# Tuning a minibinder against L-dopachrome isomerase

The binder covers a patch of L-dopachrome isomerase, from the Terrabacteria group, where the target's N-terminus meets a polar loop and an aromatic-rich C-terminal tail.

Target sequence: MPVIHTHVSVKTTKEQREALKSIYGQAITAVPGKSESWLMCPFEDEMPIYFAGDDAPAAYIEVNVFGNKVDRSAWEKLTAEIMQGLHDVLGINEDRTYIRYTATLDWGWNGSNF

Starting binder, 70 residues: SLTVEEYKAEIKRMTAKEVVRAITSLHAKMRARTITPDDEVHLQGFVQSDDGDSAAFAQLILRLLDEQRQ

Folding the sequences together gives this model.
Amino acid sequence: MPVIHTHVSVKTTKEQREALKSIYGQAITAVPGKSESWLMCPFEDEMPIYFAGDDAPAAYIEVNVFGNKVDRSAWEKLTAEIMQGLHDVLGINEDRTYIRYTATLDWGWNGSNF
Amino acid sequence: SLTVEEYKAEIKRMTAKEVVRAITSLHAKMRARTITPDDEVHLQGFVQSDDGDSAAFAQLILRLLDEQRQ
């Protein structure tokens, strides 16, 4: 049960969001037991983002997974693939992208907690 | 009616949408108290699958079924 929540300071089109969704679906397989099957990809675009006092295009990504522990190598692969996707699809530079990673067992779905 | 191994093979061929529909349908049957013995074999197929999240959903449904029966 993964979430890749995208916050960007640029406008996105449906085609761009679909392209990123596909990139994210492939990338999330780096995390053991994760796949596109249960992936949620929220997008928030046209968000003002200041990084180092500058409002040039930027991205803030949250990757949240159901789980106890994720190896750093899985996070490293996600960083590379997500940042490449944001650059190729949206033109956002890697040096203006932050990604936060979390794993938790505290997850609700369909009226129940895991 | 299928075996656990037959369901595992079927699950391996399923698309993402098919997996979500199957799990959501099994959860709805659990809530409606209409789970059949074949449905429980299907859930065991998911528990033994290589998809860790689908296994976790199936384990949740099986736990809720056990709670209903106590």

Binder helices 2 and 4 lie against target M1, the G33 to W38 loop and the W109 to F114 tail. All structures and binding effects here are a prediction model's plausible guesses, not measurements. Each mutant is built on and compared with the reference, the best design so far. Mutations are always in the binder, and target residues are labelled as such.

## D51Y+R63F

Binder loop residue D51 grazes target G33, S35 and S37, while R63 in helix 4 hydrogen-bonds to the target N113 backbone. The D51Y+R63F mutant shows a predicted loss of affinity. Neither ring finds a steady partner. The lost hydrogen bond may be responsible, but neither mutation is tested alone.

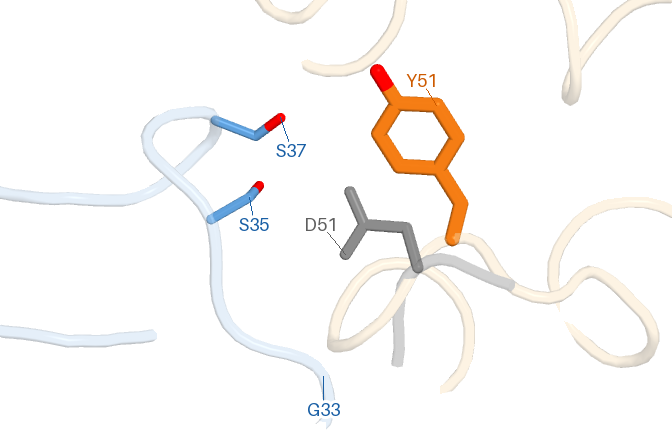
D51Y beside target G33, S35 and S37, with the old side chain gray, the new one orange and target residues blue. In every panel, a dashed line is a polar contact in that particular model; only those that persist from model to model count as bonds in the text.

## D51N

D51N removes the charge from the same lightly touching aspartate. It has no appreciable predicted effect. The asparagine still brushes target G33 and S35, suggesting that the charge is dispensable. Binder S54 also loses its hydrogen bond to target W38 without evident cost.

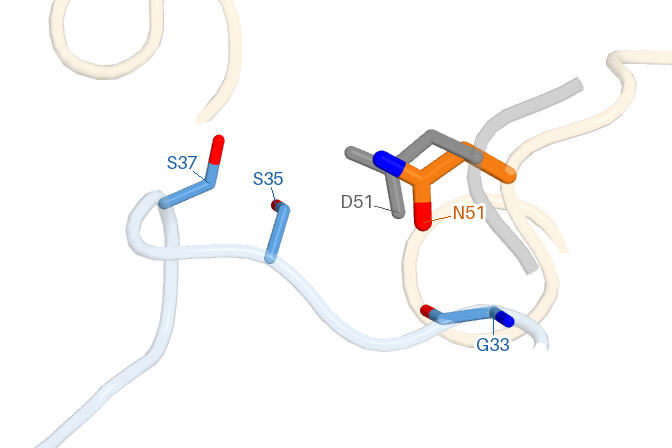
D51N beside target G33, S35 and S37.

## R31Y

R31, in helix 2, just reaches target N110. With tyrosine here, predicted binding stays put. Y31 hydrogen-bonds to target S112, but such a bond may do little more than replace one to water.

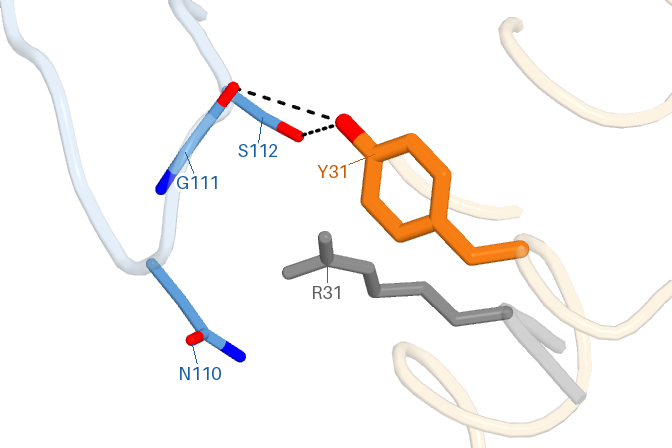
R31Y near target N110, G111 and S112.

## V20S+F57P

V20 in helix 2 rests on target W38, and F57 in helix 4 nestles among target M1, W38, W109 and F114. The double mutant loses predicted affinity. S20 only skims target S37 and W38, while P57 keeps the ring's partners. Both side chains offer less nonpolar surface, a plausible cost.

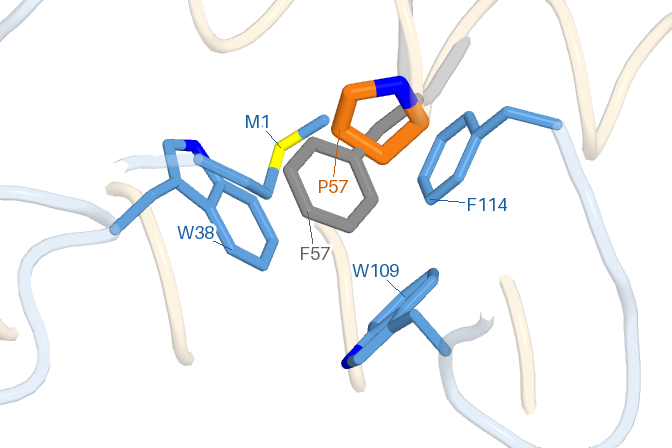
F57P among target M1, W38, W109 and F114.

## R13G

R13, in helix 1, has no lasting contact with the target. Replacing it with glycine is computed to be neutral. G13 makes no steady contact either, as expected away from the interface.

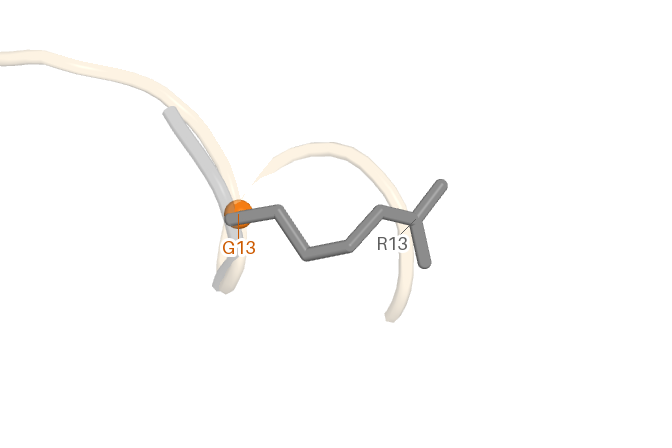
R13G, with no target residue near enough to draw.

## V20A+F57P

Alanine now replaces the valine on target W38, and proline again replaces the phenylalanine in the target's nonpolar cluster. Predicted binding goes down. A20 merely grazes target S37, and binder V19 leaves target W38, although P57 still reaches the cluster. Thinner coverage of the tryptophan may contribute.

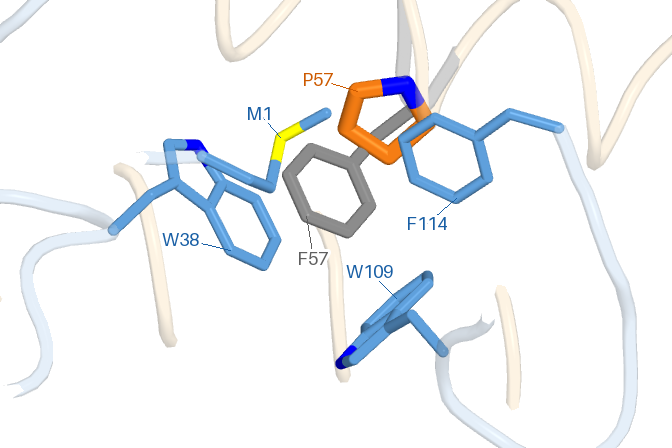
F57P, from the pairing with V20A, among target M1, W38, W109 and F114.

## R31K

R31K keeps the positive charge of the arginine that brushes target N110. Predicted affinity is on a par with the reference. The lysine has no steady contact, so this position appears to contribute little.

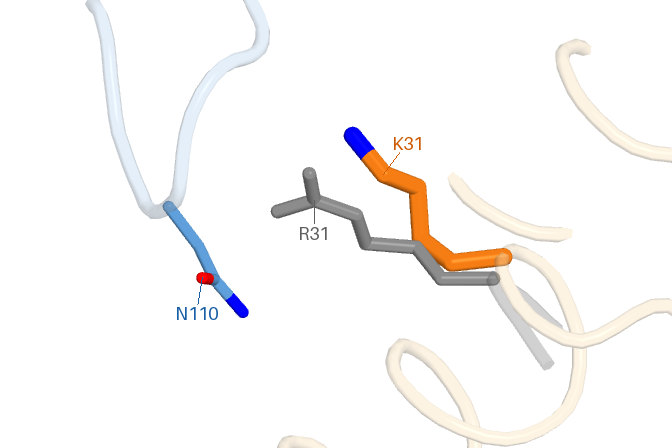
R31K near target N110.

## V19Y

V19, in helix 2, leans on target W38. Tyrosine makes essentially no difference to modelled binding. It lies against target S37 and W38 and hydrogen-bonds to the latter. Meanwhile, binder D53 and S54 lose hydrogen bonds to target G33 and W38, respectively, so gains and losses may cancel.

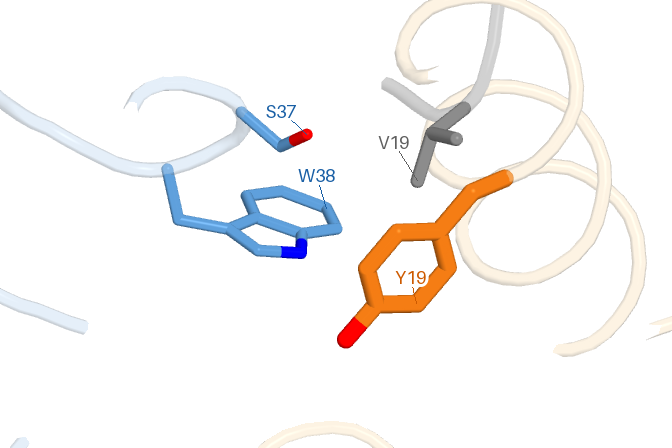
V19Y beside target S37 and W38.

## F57P

This mutant changes only F57, the ring among target M1, W38, W109 and F114. Predicted binding falls, so proline is costly even with V20 intact. P57 keeps those partners, but binder V19 stops packing against target W38, and binder D53 against target M1. Proline lacks the backbone NH needed within a helix and probably strains helix 4.

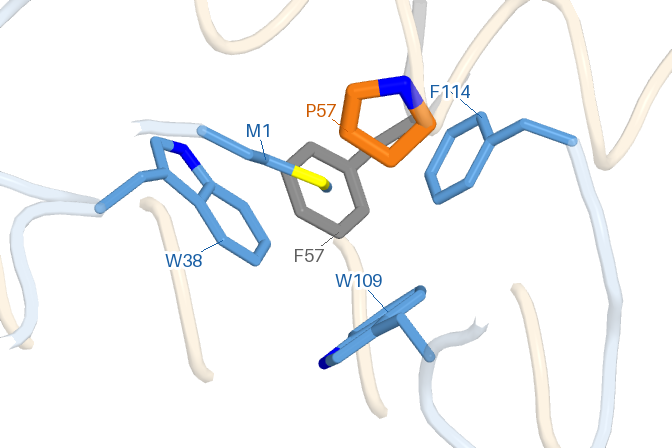
F57P alone among target M1, W38, W109 and F114.

## L64N

L64, in helix 4, makes glancing contact with target S112. The asparagine mutant roughly matches the reference in predicted affinity. N64 has no steady partner, suggesting that the leucine adds little to the interface.

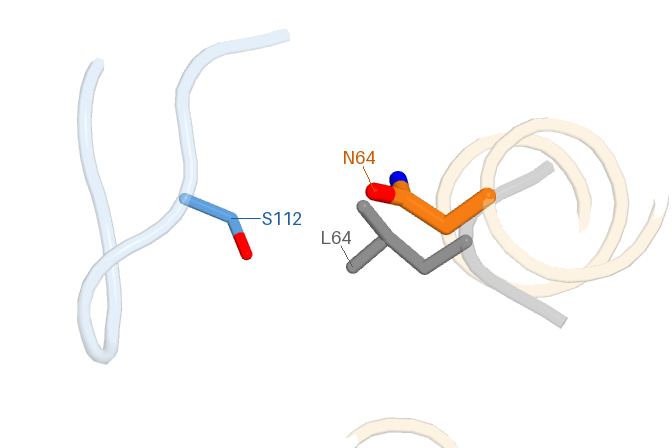
L64N near target S112.

## S54F

The small S54, in helix 4, hydrogen-bonds to target W38. Phenylalanine here is predicted to be unfavorable. It presses against target S37 and W38, while binder V19 loses that tryptophan. Since D51N sheds the serine's bond harmlessly, crowding is a likelier cause than the missing hydroxyl.

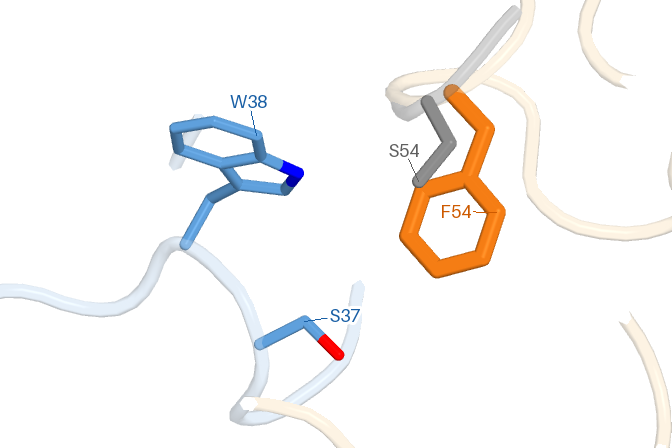
S54F beside target S37 and W38.

## D53N+L64M

D53, in helix 4, forms a salt bridge with target K34, contacts target M1 and hydrogen-bonds to its backbone; L64 grazes target S112. With both mutated, predicted binding drops. N53 keeps the hydrogen bond but loses the salt bridge, while M64 touches as lightly as leucine. The missing charge is the likely cause, though the pair cannot establish that.

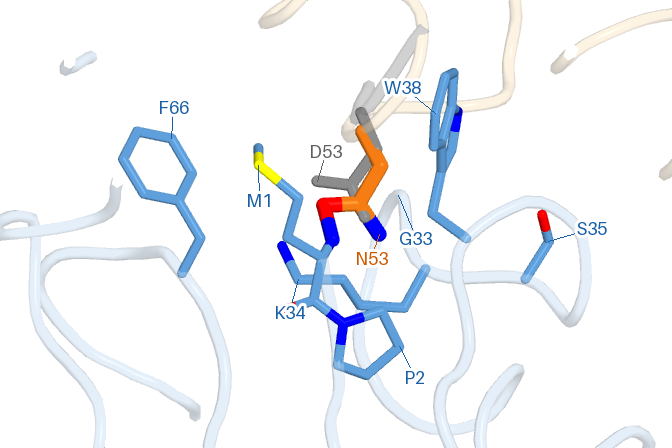
D53N amid target residues including M1, G33, K34 and W38.

## F57Y

F57Y adds a hydroxyl to the ring lodged among target M1, W38, W109 and F114. The result is a predicted affinity loss. Tyrosine has the same partners, so the contacts do not explain it. The extra bulk or polarity may fit poorly here.

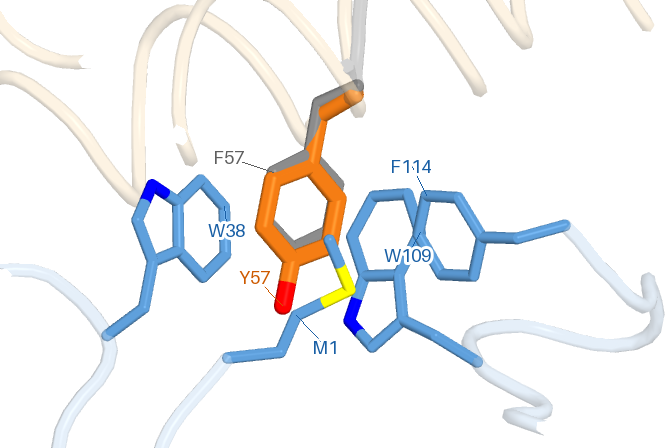
F57Y among target M1, W38, W109 and F114.

## D53A

D53A removes the carboxylate that engages target M1 and K34. The change is computed to be unfavorable. A53 keeps the backbone hydrogen bond to target G33 and touches target W38, but the salt bridge and the bond to target M1 vanish. Together with the asparagine mutant, this suggests that negative charge matters here.

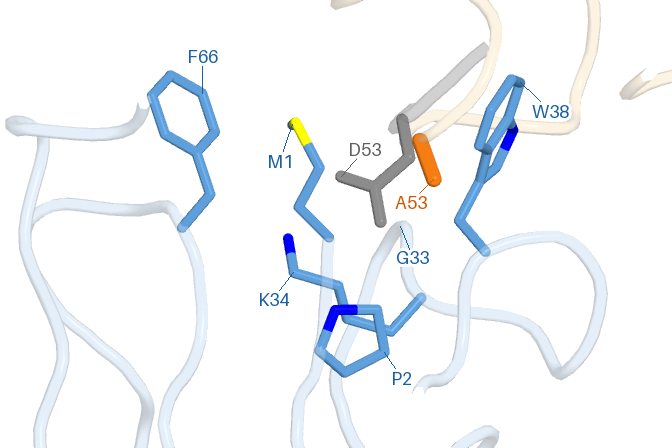
D53A amid target residues including M1, G33, K34 and W38.

## F57I

F57I puts a smaller, branched hydrocarbon where the ring meets target M1, W38, W109 and F114. Predicted binding goes up, and this mutant becomes the reference. I57 retains those partners, while binder D53 gains contact with target W38 and binder V19 loses it. Both shifts also accompany F57P, so they cannot explain the gain alone. Isoleucine may fit better than either aromatic ring while keeping the backbone NH that proline lacks.

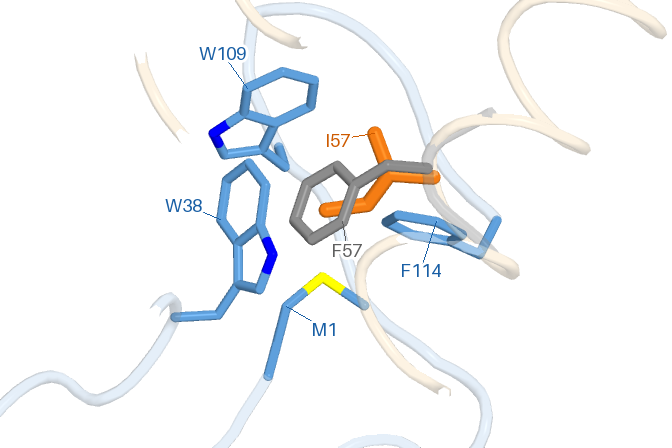
F57I among target M1, W38, W109 and F114.

## V20P

In the reference, now carrying F57I, V20 rests on target W38 near the start of helix 2. The proline mutant gains predicted affinity and is carried forward. P20 contacts both target S37 and W38. Binder V19 now meets target S37, and binder A16 trades packing against that serine for a backbone hydrogen bond. A helix's first turn accommodates proline well, so its rigidity may help position this segment.

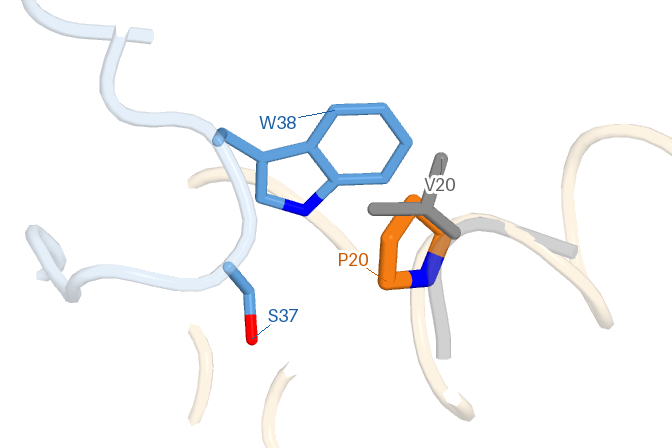
V20P beside target S37 and W38.

## R13G+A16F

R13 has no steady target contact, while the backbone of binder loop residue A16 hydrogen-bonds to target S37. Added to F57I and V20P, the pair is predicted to be favorable, and both mutations join the reference. F16 keeps the bond and lies against target E36 and S37; G13 remains without a partner. The added packing probably explains the gain, since R13G alone is neutral, albeit in the starting design.

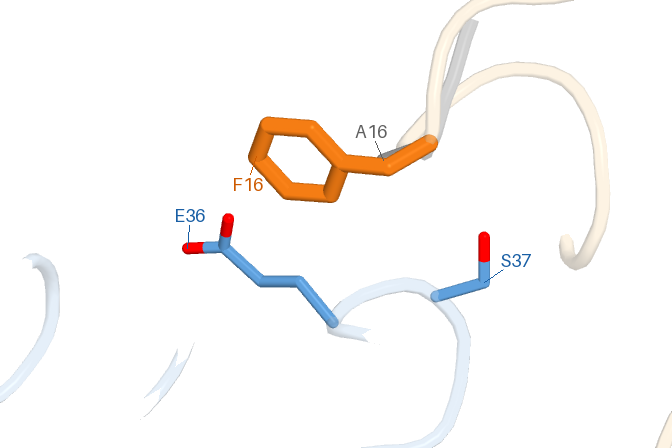
A16F beside target E36 and S37.

## L60Y

L60, in helix 4, sits against target S112 and F114. With tyrosine, predicted binding declines. Y60 stays on target F114 and hydrogen-bonds to target S112, but binder R63 loses its bond to the target N113 backbone. The larger side chain may disturb the fit along the tail.

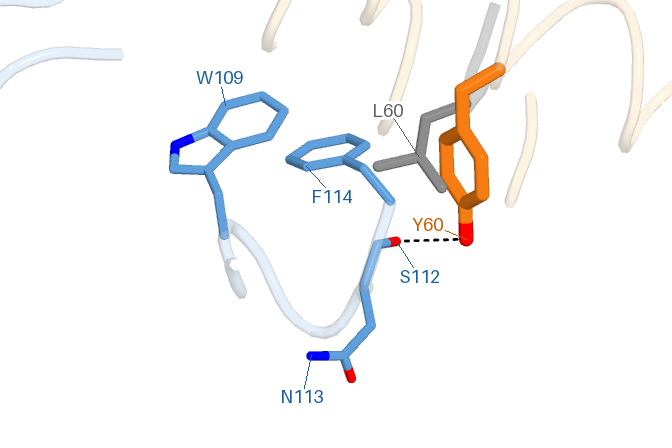
L60Y near target W109, S112, N113 and F114.

## I57P

I57 contacts target M1, W38, W109 and F114. The proline mutant suffers a large predicted loss of affinity. Binder P57 and D53 no longer pack against target M1, and binder D51 loses a hydrogen bond to target S35. Distortion of helix 4 is again a plausible cause.

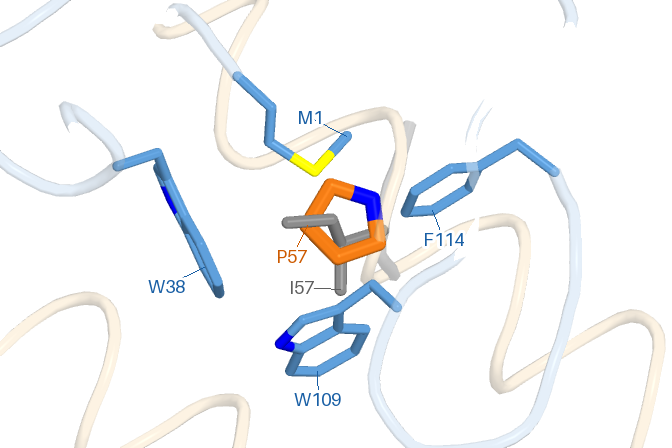
I57P among target M1, W38, W109 and F114.

## The resulting design

The best design carries R13G+A16F+V20P+F57I. It is predicted to bind far better than the start, with a confidently modelled interface.

Final binder: SLTVEEYKAEIKGMTFKEVPRAITSLHAKMRARTITPDDEVHLQGFVQSDDGDSAAIAQLILRLLDEQRQ

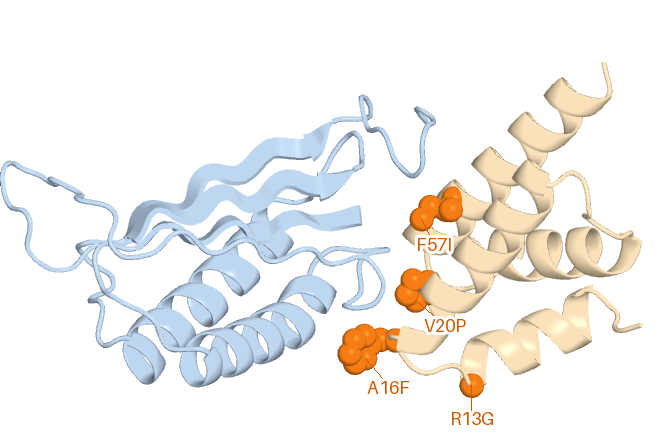
The final complex, with the target pale blue, the binder pale orange and side chains that differ from the start as orange spheres.

## What this target wants

The predictions favor a compact nonpolar side chain at binder position 57, facing target M1, W38, W109 and F114: isoleucine outperforms phenylalanine, while tyrosine and proline fall short. Nearby, they favor aspartate at 53 for target M1 and K34, a small serine at 54, and leucine at 60 against target F114. Binder I23, H27 and R63 maintain contacts with target W38, N110 and N113, respectively, but none is tested alone.

Along target E36 to W38, the predictions favor proline at binder position 20 and probably phenylalanine at 16. Single changes tried at binder positions 13, 19, 31, 51 and 64 make little difference, even when they add a hydrogen bond. The changes to avoid are those that put proline inside helix 4, bring bulky rings to 54 or 60, or remove the charge at 53.